Student: What surface of the target does this binder cover?

Tutor: The target is a Bacillus acetyltransferase of the GNAT family. The binder covers strands rich in methionine and aromatic residues, along with nearby loops and part of a helix. Every structure and outcome here is predicted from a modelled interface, not measured.

Student: The target sequence is: MYFCECLNDSNLPSTPIHETIKLASLDDIERIMKLRSDIAEFPAANESEKMLRQAIETNTGRTYYIEKDGAIIASSSTSAENSLSAMVVGVCTHPNHRGNGYASLILQKMIQDFTNEGRTLCLFYNNPAAGRIYKRLGFKDIGMWTMYR

The starting design, a 67-residue minibinder, is: QTLEFKSAKEAAEYAVRLLNSLGFDVTMDDFPFPEDDDDDDDDDDELYILAIMQKMALYLLAKKRKN

In silico complex, binder last:
């Protein structure tokens, strides 16, 4: 896995984000979990809901989302937030809504907010195609981590 | 770096040992995981291992930026 960080918003487009991007509350957890359950890469276990609830309740992670017709169709979260940085996790888009750039728009909003707060966004990725998207947004590789099972 | 863990507990123990060796003051409470659901699902351990590793990485990044 590659470890990367985004220090500022200098790579973001100057145009406003054209989608309404919302910040989740506890009331949104069920709809976020529904989105994740529809994505084959996400586990169906309730432990992921516990982690999400705890992050919101303790202010150690935020979840940004886009909704269409009352359903959440794309989201991205932070975890392990501290005074200096946060980890981007759970980036996903519903299969029926892929190809519209929703994940990129959510990440742009997150970069704006965390830059305005003086915090660095970080993430791990494996997929080179995903890495190119993150680098366009201003993420830079700072290391490499390998995990085995 | 190449890291290999069988459980979330093992990952948390590693994180605590490494960070304290570098001058942090952390405990197992700083790297929480559910330990006693009789762990019926190995994929759940993977999620918590990743979360522990991500948190440890942010600690290491904070130390690097202070130098």
């Amino acid at each position: 896995m590659y470890f990367c960080e985004c220090l500022n918003d200098s790579n973001l487009p100057s145009t406003p984000i054209h989608e309404t991007i919302k910040l989740a509350s506890l009331d949104d957890i069920e709809r976020i979990m529904k989105l994740r359950s529809d994505i084959a890469e996400f586990p169906a276990a309730n432990e992921s809901e516990k982690m999400l609830r705890q992050a919101i309740e303790t202010n150690t992670g935020r979840t940004y989302y886009i909704e269409k017709d009352g359903a959440i169709i794309a989201s991205s979260s932070t975890s392990a937030e501290n005074s200096l940085s946060a980890m981007v996790v759970g980036v996903c888009t519903h299969p029926n809504h892929r190809g519209n750039g929703y994940a990129s728009l959510i990440l742009q909003k997150m970069i704006q907010d965390f830059t305005n707060e003086g915090r660095t966004l970080c993430l791990f990725y494996n997929n080179p195609a995903a890495g190119r998207i993150y680098k366009r947004l201003g993420f830079k590789d700072i290391g490499m981590w390998t995990m085995y099972r | 770096q190449t890291l290999e863990f069988k459980s979330a507990k093992e990952a948390a123990e590693y994180a605590v040992r490494l960070l304290n060796s570098l001058g942090f003051d952390v405990t197992m409470d700083d790297f929480p995981f559910p330990e006693d659901d009789d762990d019926d699902d190995d994929d759940d351990d993977e999620l918590y291992i990743l979360a522990i590793m991500q948190k440890m990485a942010l600690y290491l990044l904070a130390k690097k930026r202070k130098n």

How do they fit together?

Tutor: The binder's first strand makes backbone hydrogen bonds with target M144, T146 and Y148, while its second helix lies across the target's strands. Each round mutates the best binder so far, called the baseline.

Student: The first round is M53N, in that helix. The methionine rests on target W145 and M147. What happens?

Tutor: It ranks worse and is dropped. The variant has no reliable placement on the target. Asparagine is shorter and polar, so it probably cannot cover those nonpolar side chains as methionine does.

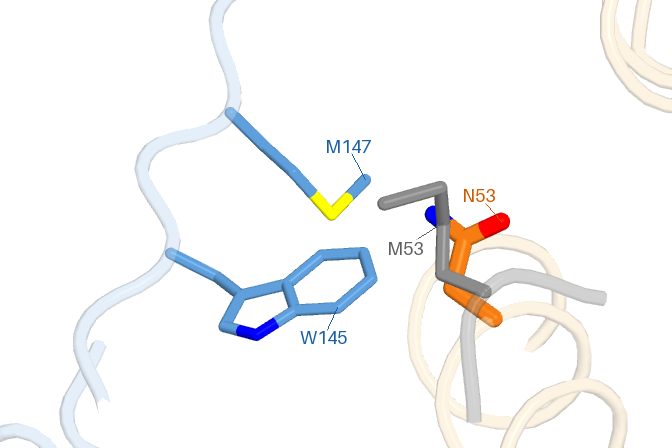
M53N is laid onto the earlier pose by target W145 and M147, with the old side chain gray, the new one orange and target residues blue. These views use one predicted model apiece and draw its polar contacts as dashes; the description keeps to bonds found in a majority of the models.

Student: What about M56R? That helix methionine only grazes target W145.

Tutor: The predicted effect is negative, so M56 stays. With the pose uncertain, the new contacts are unknown. A charge may be unwelcome so near a hydrophobic patch, even where the original contact is light.

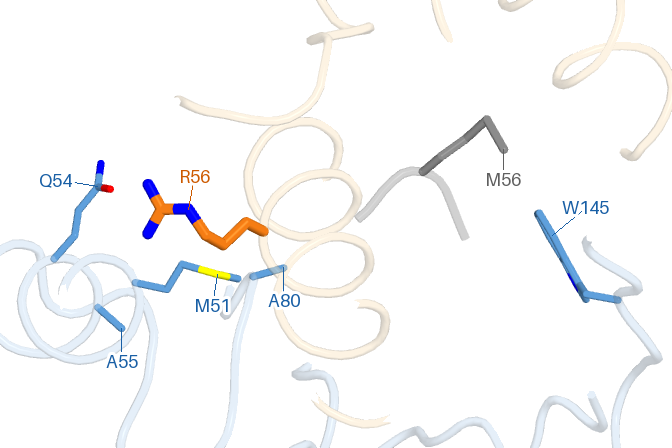
M56R is overlaid on the earlier pose, with target residues including M51, A80 and W145.

Student: Next is T2L/E46L/A57V. In the binder's strand, T2 touches target T146 and Y148. In its helix, E46 forms a salt bridge with target R149, and A57 sits against target F3, F124 and W145.

Tutor: Together they are predicted to destabilize the complex, and the starting design remains the baseline. No dependable pose emerges. Losing the salt bridge could matter, as could crowding the aromatic rings with a branched valine, but this round cannot separate the mutations.

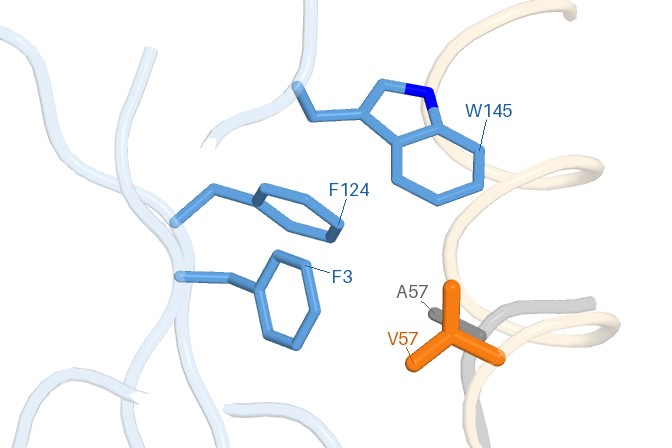
A57V is shown with target F3, F124 and W145.

Student: D44, in the helix, lies against target E47, so like charges are close together. How does D44L do?

Tutor: It ranks about the same and is not kept. Leucine still touches target E47, now without the charge. That suggests the repulsion costs little, or that leucine brings an offsetting cost.

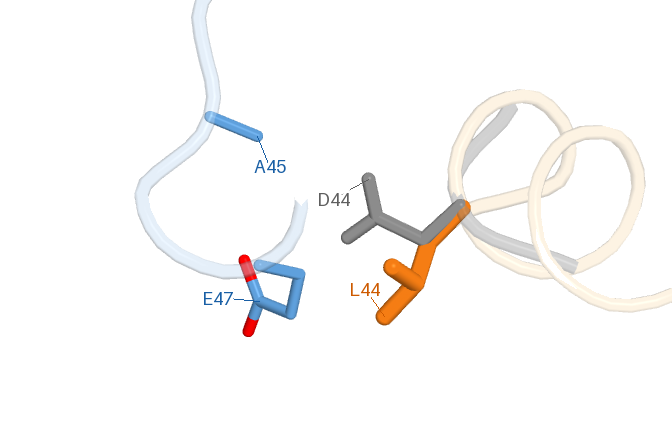
D44L appears beside target A45 and E47.

Student: And L47F? This helix leucine just brushes target P43 and M51.

Tutor: That ranks better and becomes the baseline. Phenylalanine lies against target A44, E47, S48 and M51, and binder M53 gains contact with target F124. The larger ring probably fills space beside the target's helix that leucine leaves open.

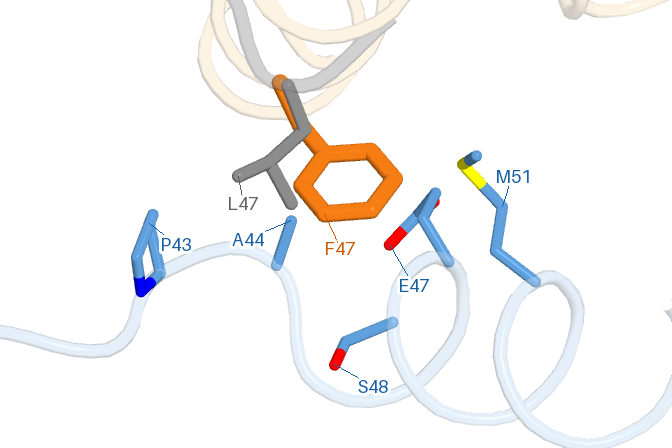
L47F is shown among target P43, A44, E47, S48 and M51.

Student: Farther along the helix, Y59 has no lasting contact with the target. What does Y59L do?

Tutor: The predicted effect is neutral, and tyrosine stays. Leucine lightly touches target N82, and binder L61 settles against target I142, but these additions seem too small to matter.

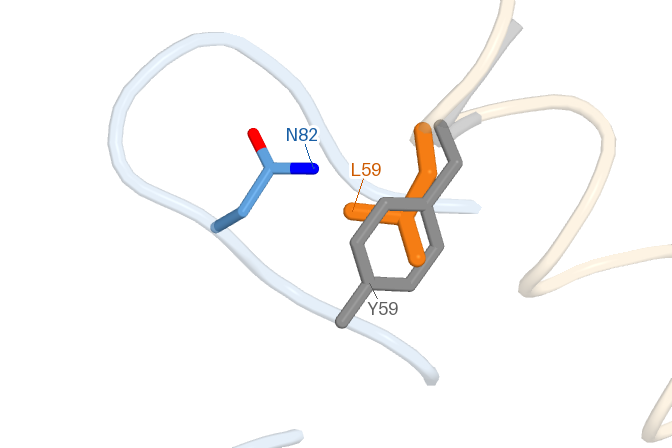
Y59L is shown near target N82.

Student: Then comes Y48K/L61M/R65L, all in the helix. Y48 leans on target E47, L61 skims target F3, E5, C122 and I142, and R65 makes a salt bridge with target E5.

Tutor: This ranks far worse and is discarded. The binder can no longer be placed with confidence. R65L removes a charge pair and Y48K an aromatic surface, so either could contribute, and L61M cannot be cleared.

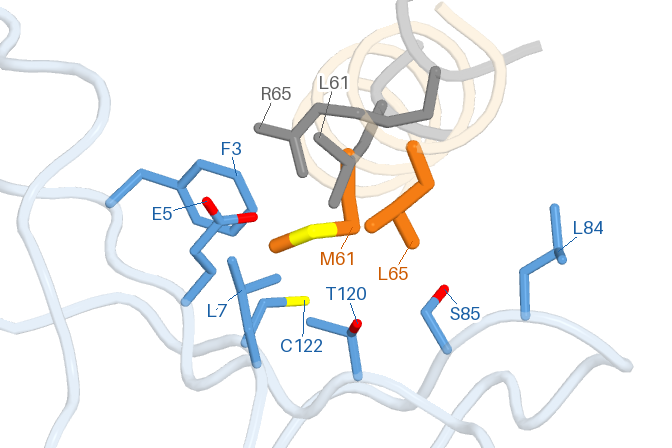
L61M/R65L is shown with target residues including F3, E5, T120 and C122.

Student: D39, in a binder loop, is another acid near target E47. What comes of D39E?

Tutor: The ranking hardly moves, so D39 remains. Glutamate keeps the negative charge and finds no steady partner, which suggests this position contributes little.

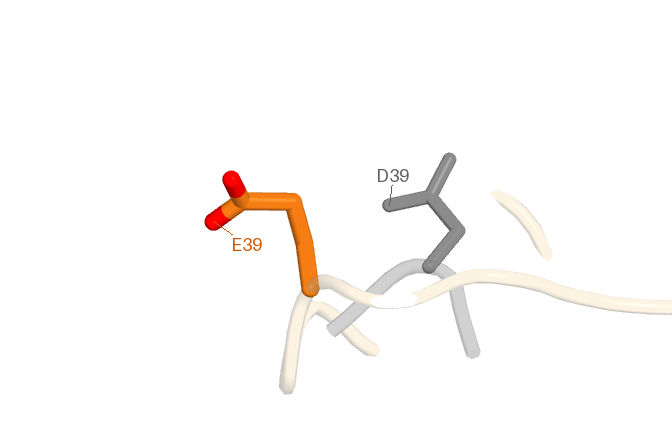
D39E is shown with no target residue near enough to draw.

Student: D43E makes the same swap in the helix, where the aspartate only just reaches target A44.

Tutor: There is no clear predicted effect, and the baseline stands. Glutamate forms a hydrogen bond to the backbone of target A44. Such a bond competes with water and restrains a flexible side chain, which may cancel its benefit.

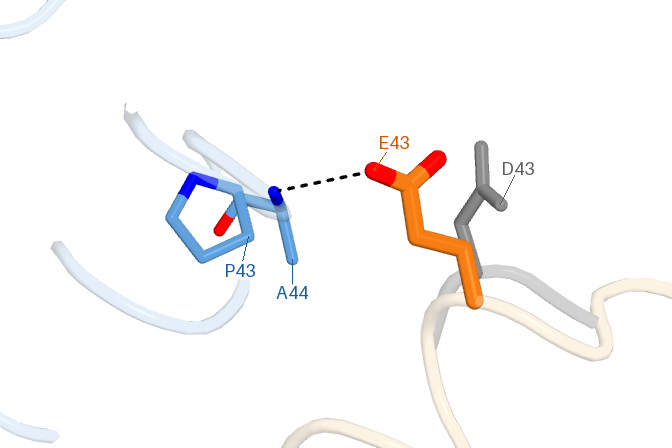
D43E appears next to target P43 and A44.

Student: What about A57E alone? The alanine's methyl group sits against target F3, F124 and W145.

Tutor: It is predicted to destabilize the complex severely, so alanine stays. No trustworthy pose is found. In the original arrangement, glutamate would probably have to bury both extra bulk and a charge among aromatic rings.

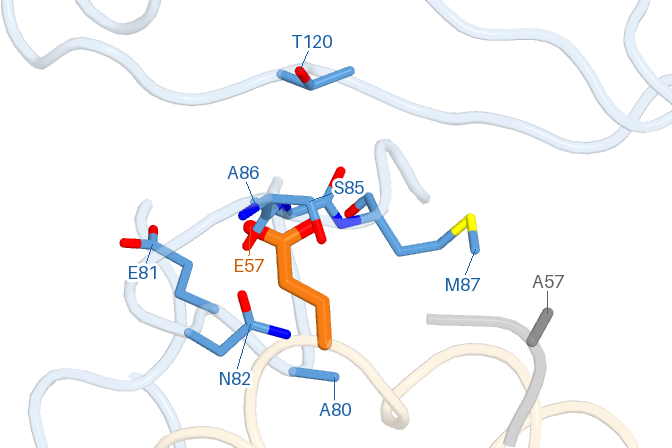
A57E is laid onto the earlier pose, with target residues including A80, S85 and M87.

Student: A57L offers the same aromatic cluster a nonpolar side chain. How does it compare with the baseline?

Tutor: It ranks far worse and is dropped too. Its placement is also uncertain. Since leucine is uncharged, size is the simplest explanation for both results: the helix seems to sit too close to the target for a large side chain. The earlier round containing valine fits that reading without proving it.

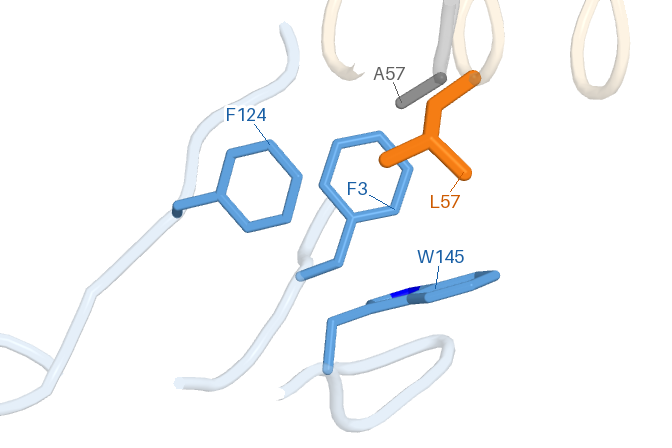
A57L is shown against target F3, F124 and W145.

Student: Y48F removes the hydroxyl from the helix tyrosine that rests on target E47. Does that register?

Tutor: The two designs rank about level, and Y48 is retained. Phenylalanine contacts target E47 and M51, so the hydroxyl appears dispensable when the ring remains.

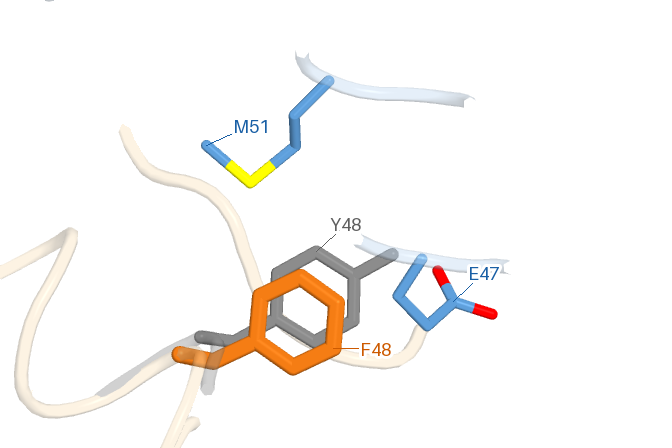
Y48F is shown with target E47 and M51.

Student: In the binder's strand, Q1 makes backbone hydrogen bonds with target M144 and T146 and touches W145. What does Q1M do?

Tutor: It is predicted to stabilize the complex, and joins L47F in the baseline. Methionine keeps the same hydrogen bonds and the same partner, so the contacts alone do not explain the gain. A nonpolar side chain may simply suit the tryptophan better than an amide does.

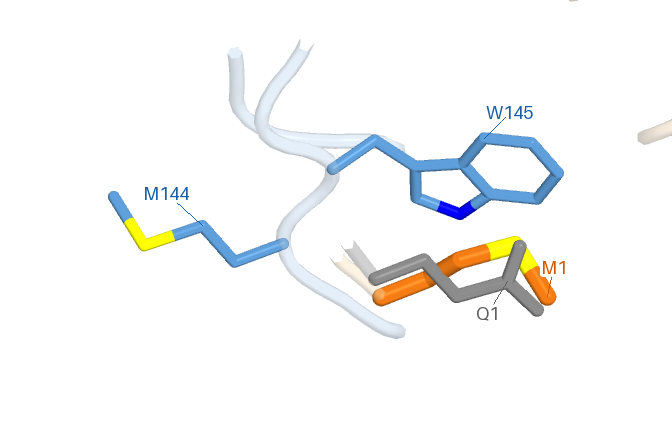
Q1M appears alongside target M144 and W145.

Student: D43E returns on this baseline, where the helix aspartate has no persistent target contact.

Tutor: The ranking is essentially unchanged, and the mutation is left out. Glutamate has no persistent contact either, so its earlier hydrogen bond looks marginal.

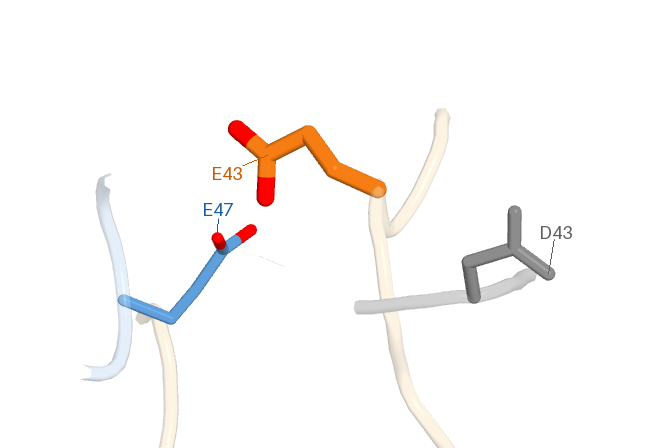
D43E is shown near target E47, with the old binder laid onto the new pose.

Student: A57L also returns, with the alanine still against target F3, F124 and W145. What happens here?

Tutor: The predicted effect is strongly negative, and A57 stays. Again there is no reliable pose. Changing the strand apparently makes no more room under the helix.

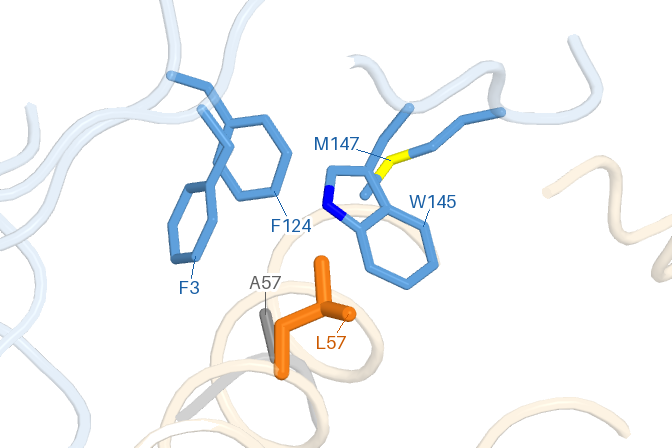
A57L is shown with target F3, F124, W145 and M147.

Student: How about E4N/D44I/K66L? E4, in the strand, touches target Y148. In the helix, D44 still lies against the like-charged target E47, and K66 has no regular partner on the target.

Tutor: The combination ranks better, and all three are carried forward. N4 still touches target Y148, I44 meets target E47 without repulsion, and L66 makes no steady contact. Charge relief is a tempting explanation, but D44L removes the same charge with no gain. Isoleucine's shape or either of the other mutations could be responsible.

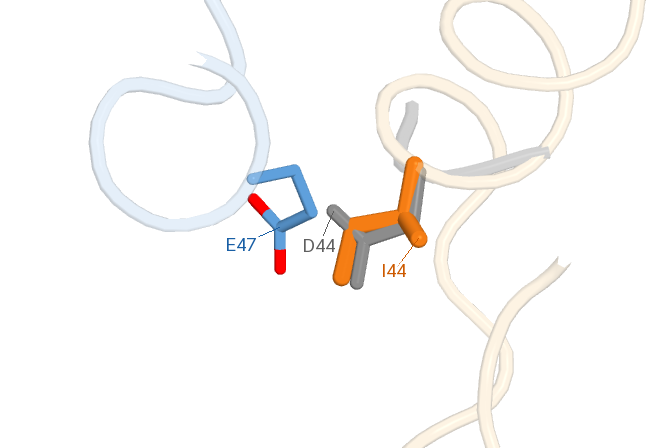
D44I is shown beside target E47.

Student: Which design is best overall?

Tutor: That one, which carries Q1M/E4N/D44I/L47F/K66L. It ranks far better than the start, and its interface is predicted with confidence. Its sequence is: MTLNFKSAKEAAEYAVRLLNSLGFDVTMDDFPFPEDDDDDDDDIDEFYILAIMQKMALYLLAKKRLN

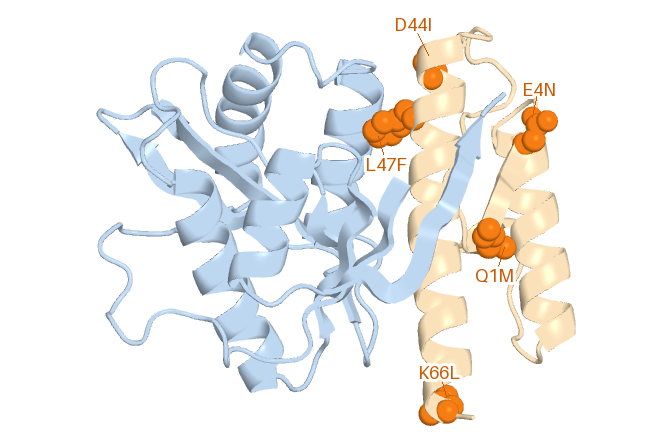
The whole final complex has the target in pale blue and the binder in pale orange, with side chains that differ from the start as orange spheres.

Student: So what does this target want from a binder?

Tutor: The predictions favor a paired strand and a closely fitted, largely nonpolar helix face. In the strand, binder positions 1 and 3 bond to the backbone of target M144, T146 and Y148, and methionine is preferred over glutamine at position 1, beside target W145.

On the helix, they favor methionine at 53 against target F124, W145 and M147, a small alanine at 57 in the aromatic cluster, and phenylalanine at 47 against the target's helix. At 48, tyrosine and phenylalanine serve about equally. Binder I49, L50, Q54 and L58 add modelled packing, though no round tests them.

Around that core, the final model pairs binder R65 with target E5, and binder D42 and D45 with target R149, although no round isolates those salt bridges. Binder N4, I44 and L66 are supported only as a set, and the swaps tried at 39, 43 and 59 make little difference.

The predictions argue against asparagine at 53, arginine at 56, and the combinations T2L/E46L/A57V and Y48K/L61M/R65L, which each remove a salt bridge. The clearest thing to avoid is a large side chain at 57, whether charged or not.